Side-chain replacements in a minibinder for UPF0201 protein M164_1168

The starting design is a 93-residue minibinder that sets several strands, its first helix and nearby loops against UPF0201 protein M164_1168 from Saccharolobus islandicus, mostly along one long loop of the target.

Starting design: GKYILALIFEYKSKPIAMLLKFDSKEEVEKEAEELVELILNDDKLDVIAKVKNGKIFLRITDDDGEEDDLMIVPATEGDDVSEFFKEFEEIKN

Target: MVKVMVVAEVRPSEDVNKVLSAISNFFDFEKTNTRKEGIIDILVLEARTLKSLLKFHRVLRNERILDSARKYLMKGIEGNTIAFMIHKQAAAVGVLSFVDNDKESPLGAIKFYIEYQNPKEVVDWLAPRTAHGVPLWDNPIPPDV

Modelled complex:
């Protein structure tokens, strides 16, 4: 069963629509939920299909960052989940930039959680083997089972 | 386009093929040579190459020890892809 979840903080100084727009540059969410934690809103965006990440897949190729992406995605595998973070301010201008910790993004990172029975298949789809940053082949999108 | 470049690789522990179509044999051969050269010239990759029956097999290992097998097959439309899968499995061993 597939679940893609994206979590971001919305600070009082931020426009929630700009945070949603930044995430939508990479992710086609189906559901939104907002939770308040003090003065901060926590956005939780969800989808039940890997097709929700087709923009993410395209941006990885357009930015020529497949080699770096593969390392972050592989490192983020734990059990049936791939977890990683991207820079919120870069995302606002459509630039995908992986970060190692939340503090590297001044107003909090955008956090991705991809649940899939065989997470390496998702990594191989998003960020296949490269040579000189060029993918050697395309792996098929894993089925939404 | 009667000419294809078949890329044979492993997916879910089984061979599959990516087929690229071309209008000429020369284009297929050029594409195959460019792909092999791209792989061999990457300093982050260790490559073991074998040639059998005009097909190029590459075992590619990166800096982290992750290994992939790729077989590059210049072919034509109508060639039996299942024969390429058998050859891929044989040469791996």
């Amino acid at each position: 069963m597939v679940k893609v979840m994206v979590v971001a903080e919305v600070r009082p100084s931020e426009d929630v629509n700009k945070v949603l727009s930044a995430i939508s540059n990479f992710f086609d969410f189906e559901k939104t939920n907002t939770r308040k934690e003090g003065i901060i809103d926590i956005l939780v965006l969800e989808a039940r299909t890997l097709k929700s990440l087709l923009k993410f897949h395209r941006v990885l190729r357009n930015e020529r960052i497949l080699d770096s992406a593969r390392k972050y995605l592989m490192k983020g595998i734990e059990g049936n989940t791939i977890a990683f973070m991207i820079h919120k301010q870069a995302a606002a201008v459509g630039v995908l930039s992986f970060v190692d910790n939340d503090k590297e993004s001044p107003l909090g990172a955008i956090k991705f959680y991809i649940e899939y029975q065989n997470p390496k298949e998702v990594v191989d789809w998003l960020a296949p083997r490269t040579a000189h940053g060029v993918p050697l082949w395309d792996n098929p999108i894993p089925p939404d089972v | 386009g009667k000419y294809i470049l078949a890329l044979i690789f492993e997916y879910k522990s089984k061979p599959i093929a990516m087929l690229l179509k071309f209008d000429s044999k020369e284009e297929v051969e050029k594409e195959a040579e460019e792909l092999v050269e791209l792989i061999l010239n990457d300093d982050k990759l260790d490559v073991i190459a074998k040639v059998k029956n005009g097909k190029i097999f590459l075992r590619i290992t990166d800096d982290d020890g992750e290994e992939d097998d790729l077989m590059i097959v210049p072919a034509t439309e109508g060639d039996d892809v299942s024969e390429f899968f058998k050859e891929f499995e044989e040469i791996k061993n």

On the helix side, binder L38, I39, N41, D42 and L45 meet the target between A131 and L136. From the strands, binder F9, M18 and L70 gather around target W137, while binder D62, E66 and D68 form salt bridges with target R129. Binder Y11 and K12 reach target P140 and E121, respectively.

All structures and changes in binding described here are computed from predicted interfaces, and none is measured. Each candidate is made from the baseline, the best design so far, which changes only when a candidate outranks it. Replacements are always in the binder, and residues numbered above 93 always belong to the target.

1. What does D42T do in the loop after the first helix? It is predicted to be very damaging. D42 lies against target A131 and H132 and hydrogen-bonds with H132, both through its own backbone and to the histidine's. The candidate cannot be placed reliably on the target, so its contacts are unknown, but threonine's branched side chain may be a poor fit for this arrangement.

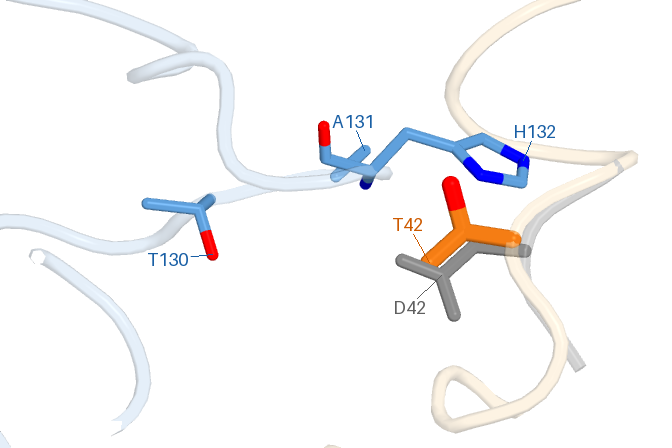
D42T is laid onto the baseline's pose, with the old side chain in gray, the new one in orange and target T130, A131 and H132 in blue. The close-ups each come from a single predicted structure, whose polar contacts are dashed; the text goes by what most predictions agree on, which may be fewer bonds.

2. How do N41T in the first helix and E67R in the fifth strand fare together? The candidate ranks better and becomes the baseline. T41 keeps the backbone hydrogen bond to target H132 and adds one from its hydroxyl, and the backbone of binder L38 now bonds to H132 too. Binder position 67 only grazes R129, before and after. A better hold on H132 is a plausible cause, though neither replacement is tested alone.

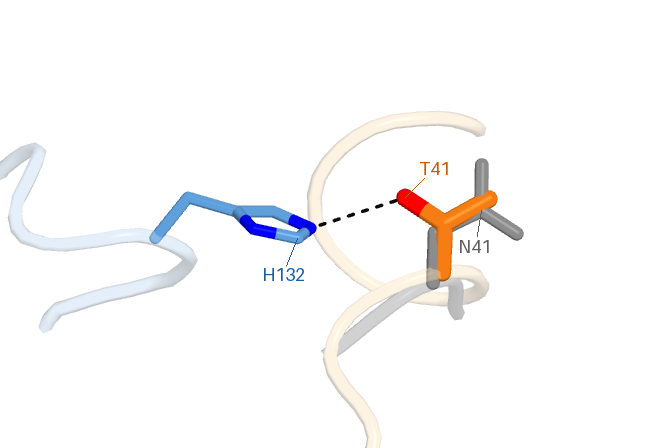
N41T is shown beside target H132.

3. What follows from F9H in the first strand? Predicted binding is stronger, and H9 is carried forward. Like phenylalanine, histidine rests against target W137, but it also hydrogen-bonds to N139. A flat ring with polar atoms seems to suit a spot bordered by a tryptophan and an amide, even though binder I16 loses contact with P140.

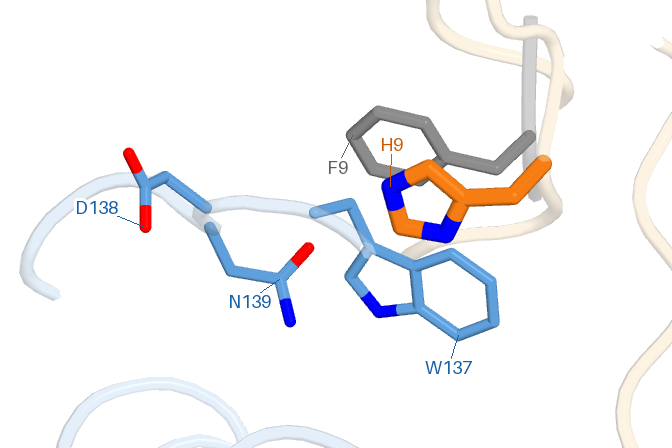
F9H is shown with target W137, D138 and N139.

4. What if H9M is combined with D42Q? The pair ranks far worse, and no dependable bound structure emerges. Methionine cannot reproduce histidine's hydrogen bond to target N139, and glutamine is longer than the aspartate that fits against A131 and H132. Either replacement, or both, could be responsible.

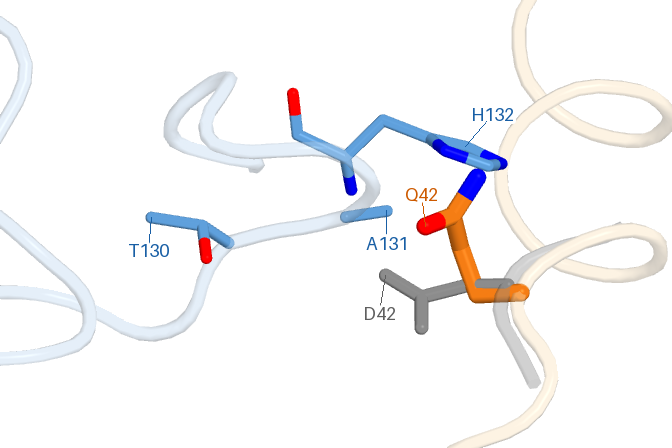
D42Q is overlaid on the baseline's pose near target T130, A131 and H132.

5. How does D62Q in the fourth strand affect binding? Predicted affinity decreases. Glutamine still lies against target R129, but a neutral amide cannot keep aspartate's salt bridge. Binder E66 gains packing with that arginine as binder D68 loses it, leaving the missing charge as the likeliest explanation.

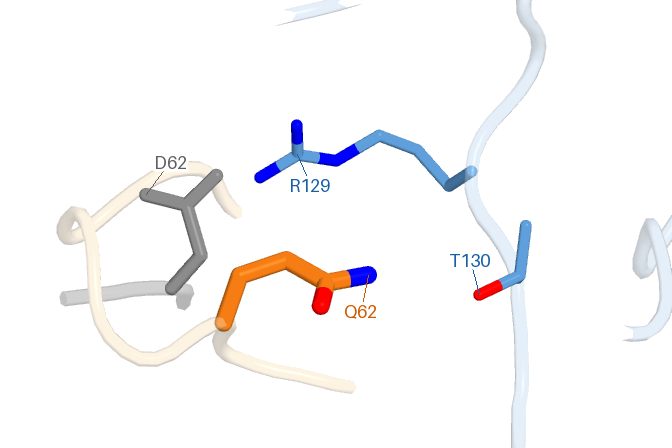
D62Q appears with target R129 and T130.

6. What is the effect of I60S, on the same strand? It is predicted to be very harmful. Both side chains make only glancing contact with target R129 and L136, so direct contacts do not explain the result. Elsewhere, binder H9 loses its bond to N139, while binder K44 gains links to target D67 and T130. Isoleucine may support the binder's own fold in a way that small, polar serine cannot.

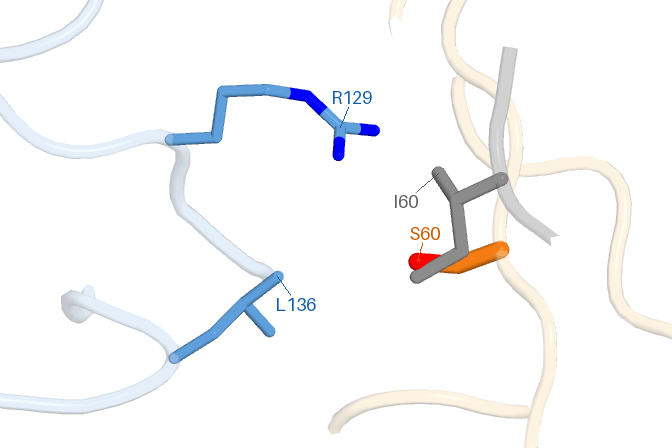
I60S is drawn with target R129 and L136.

7. Where does H9L rank? It ranks far worse than the baseline. Leucine still touches target W137 but offers neither a ring nor a hydrogen bond to N139. The neighbors shift as well: binder Y11 leaves N139 and P140 for E121, M18 picks up D138 and N139, and binder L45 loses A131. Hydrophobic contact alone appears insufficient at position 9.

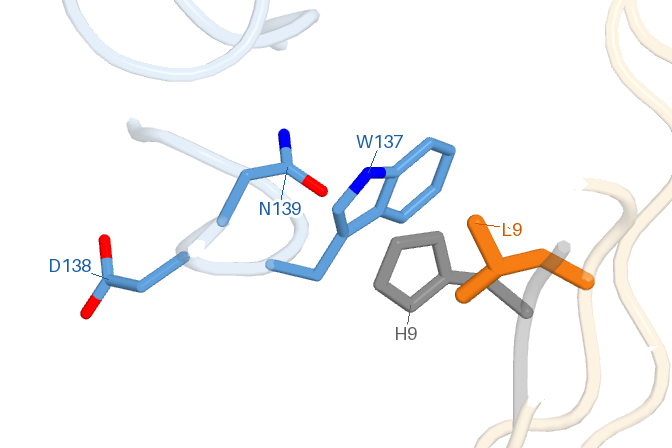
H9L is shown alongside target W137, D138 and N139.

8. What happens with D68T in the fifth strand? Predicted binding is much weaker. Threonine preserves aspartate's packing against target R129 and W137 but gives up the salt bridge to R129. New contacts elsewhere, including a hydrogen bond from binder H9 to W137, do not compensate, which suggests that the negative charge matters here.

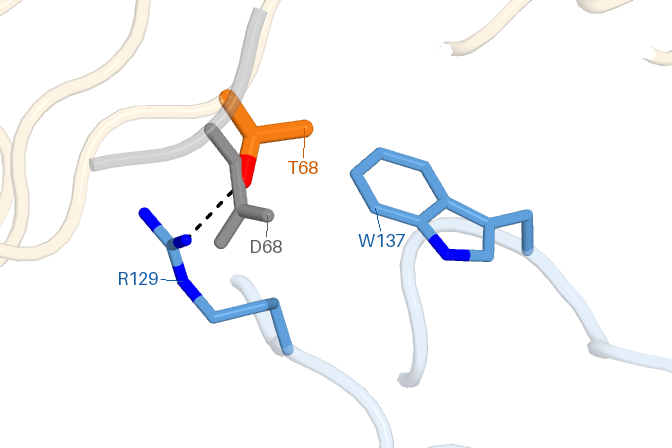
D68T appears with target R129 and W137.

9. How does the first helix respond to I39L? The replacement is predicted to be harmful. Isoleucine contacts target L136, and leucine contacts both L136 and A131, so the contacts alone do not account for the decline. Moving the branch point of the side chain may spoil a close fit.

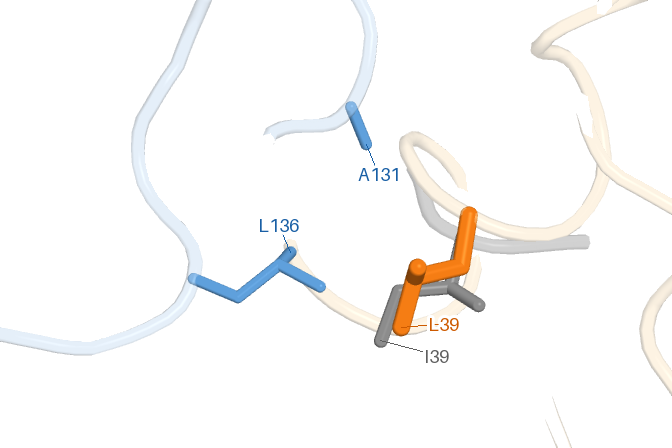
I39L is shown with target A131 and L136.

10. And what of I39W at the same position? Predicted affinity decreases sharply. Tryptophan also reaches target A131 and L136, but two backbone hydrogen bonds disappear, from binder T41 to H132 and from binder E66 to R129. The bulky ring probably pushes the target loop out of place. Together with the leucine result, this points to a site that is selective about shape.

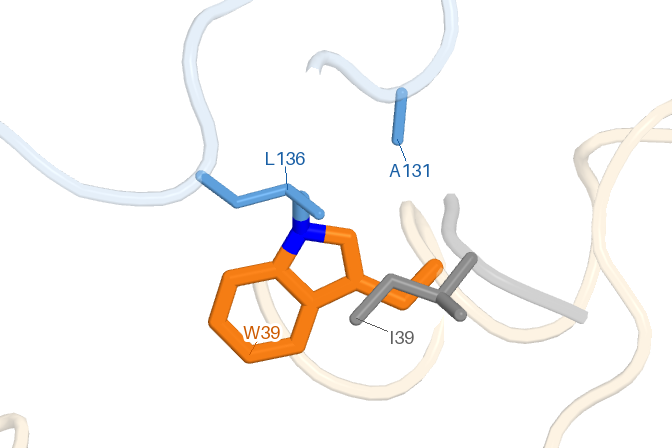
I39W is shown with target A131 and L136.

11. What does Y11Q change in the first strand? It is predicted to be tolerated, ranking about level with the baseline, which keeps Y11. Tyrosine lies against target N139 and P140 and hydrogen-bonds to the P140 backbone, whereas glutamine only brushes E121 and N139. Binder H9 also loses its bond to N139. The contacts do not show why these losses cost so little, and they caution against crediting histidine's advantage to that bond alone.

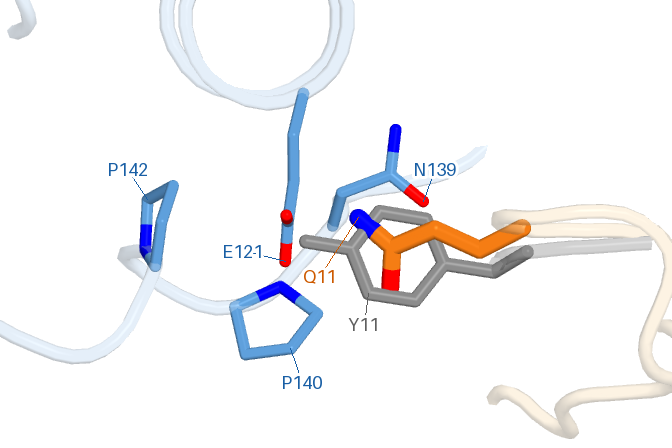
Y11Q is drawn with target E121, N139, P140 and P142.

12. How does K12M, in the adjoining loop, compare? Predicted affinity increases greatly, and this candidate becomes the baseline. Methionine gives up lysine's salt bridge with target E121, keeps the packing there and reaches P143. Binder Y11 also gains a hydrogen bond to the E121 backbone and contact with D124. Nonpolar contact with proline and a better seated neighbor seem to outweigh the charge pair.

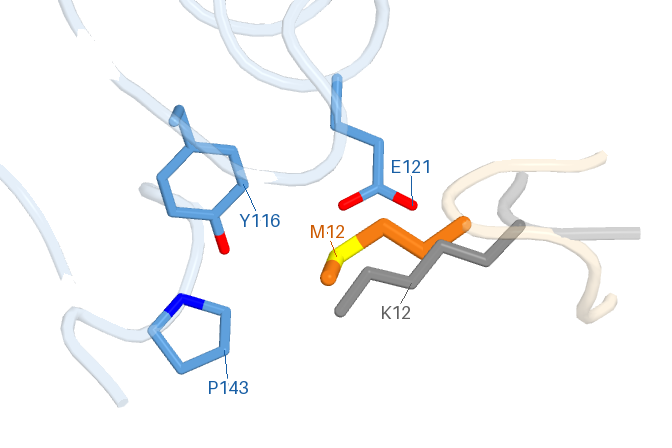
K12M appears with target Y116, E121 and P143.

13. With M12 in place, what does Y11R do? It is predicted to be highly damaging. Arginine forms a salt bridge with target D124 and lies against K120, but it sits near the like charge of target R70. Tyrosine's hydrogen bonds to the E121 and P140 backbones vanish, as does the contact between binder M12 and P143. Since glutamine is tolerated in the earlier baseline, repulsion and the disturbance of M12 may matter more than the loss of tyrosine itself.

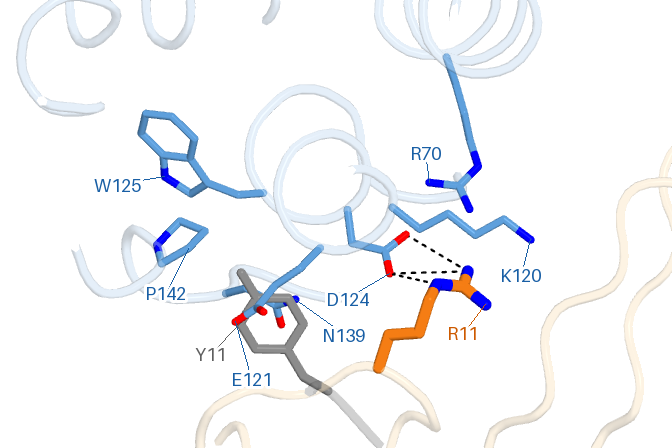
Y11R is shown among target R70, K120, E121, D124, W125, N139 and P142.

14. What comes of reversing a charge with D68K? The candidate ranks far worse. Lysine retains contact with target W137 but loses both the packing and the salt bridge with R129, and binder E66 loses its backbone hydrogen bond to that arginine. A positive side chain is presumably unwelcome beside R129.

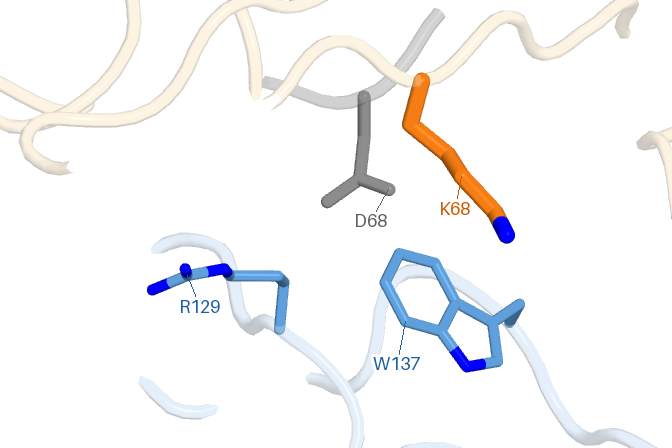
D68K is drawn with target R129 and W137.

15. How does L35R in the first helix fare? It is predicted to be harmless but brings no clear gain, so L35 stays. Leucine scarcely reaches target L136, while arginine hydrogen-bonds to its backbone. The cost of pinning down a long, flexible side chain may cancel the value of that bond.

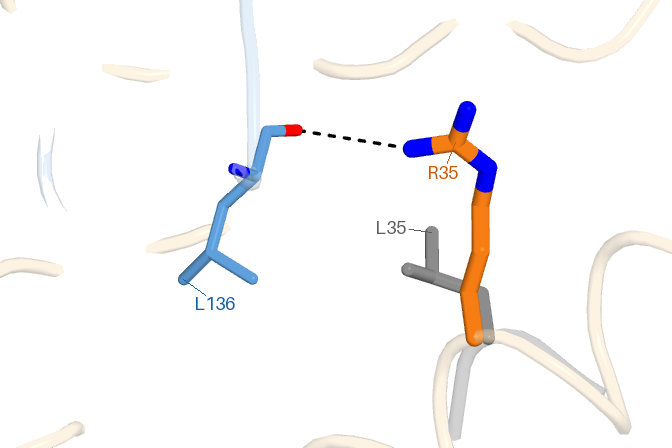
L35R appears beside target L136.

16. What is the effect of R67Q in the fifth strand? Predicted binding is essentially unchanged, and the baseline keeps R67. Neither side chain does more than skim target R129, which fits a position with little direct role in the interface.

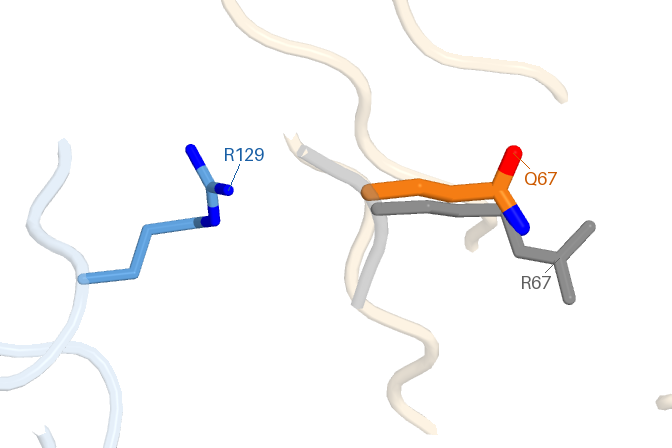
R67Q is shown with target R129.

17. What happens when E66V and D68P are made together? Predicted binding is far weaker. Valine lies against target R129 but loses glutamate's salt bridges to target R70, K120 and R129, along with the backbone hydrogen bond to R129. Proline touches R129 and W137 without aspartate's salt bridge, and it may also distort the strand. A new salt bridge from binder D64 to target R70 does not make up the difference. The lost charges are a likely cause, but the effect cannot be divided between the replacements.

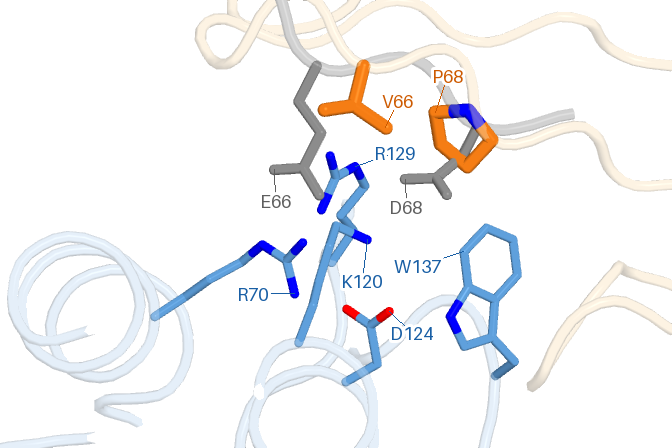
E66V and D68P are drawn with target R70, K120, D124, R129 and W137.

18. Where does D68L stand? It is predicted to be very harmful. Leucine touches target R129 but loses the salt bridge and the W137 contact, and the backbone bond from binder E66 to R129 goes too. Every replacement tried at position 68 removes the negative charge, which is the simplest explanation for their shared outcome.

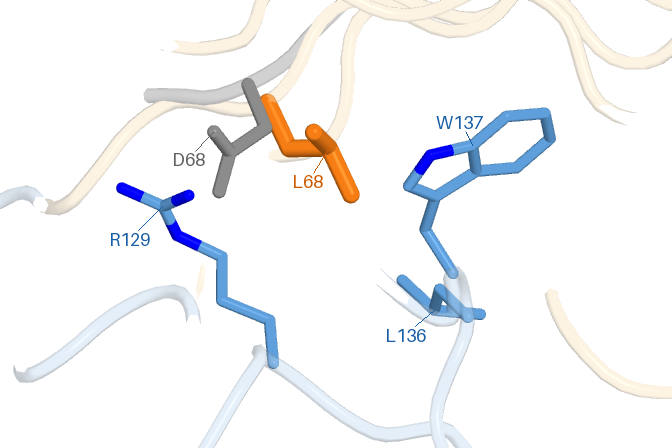
D68L appears with target R129, L136 and W137.

The best design overall is candidate 12, which carries F9H, K12M, N41T and E67R. It ranks far better than the start, and its interface is predicted with confidence.

Final design: GKYILALIHEYMSKPIAMLLKFDSKEEVEKEAEELVELILTDDKLDVIAKVKNGKIFLRITDDDGERDDLMIVPATEGDDVSEFFKEFEEIKN

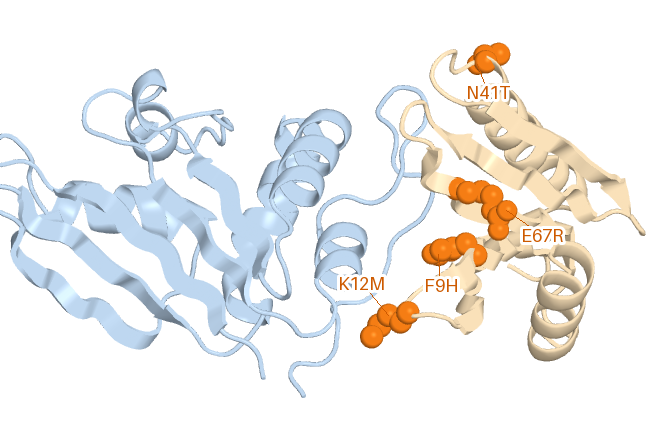
The final complex is shown with the target in pale blue, the binder in pale orange and the side chains that differ from the start as orange spheres.

The predictions favor a binder that holds the target's long loop with different chemistry at each part. Around target R129, they favor acidic side chains: aspartate at binder positions 68 and 62, and probably glutamate at 66, which is replaced only as part of a pair. Around A131, H132 and L136, they favor aspartate at 42 for hydrogen bonding, isoleucine at 39 for shape, and probably threonine at 41, with binder L38 and L45 packing alongside.

At target W137 and N139, the preferred residue is histidine at binder position 9, a polar ring accompanied by the untested nonpolar M18 and L70. Near P143, methionine at 12 is strongly favored over lysine. Isoleucine at 60 is worth keeping despite its slight contact with the target, while binder positions 35 and 67 show some freedom and position 11 accepts glutamine, at least alongside K12.

The predictions argue against neutralizing or reversing the charges that pair with R129, placing arginine at binder position 11 near target R70, putting leucine at 9, and changing the shape of the side chains at 39 and 42. An added contact is not enough to improve predicted binding, particularly when it disturbs those already in place.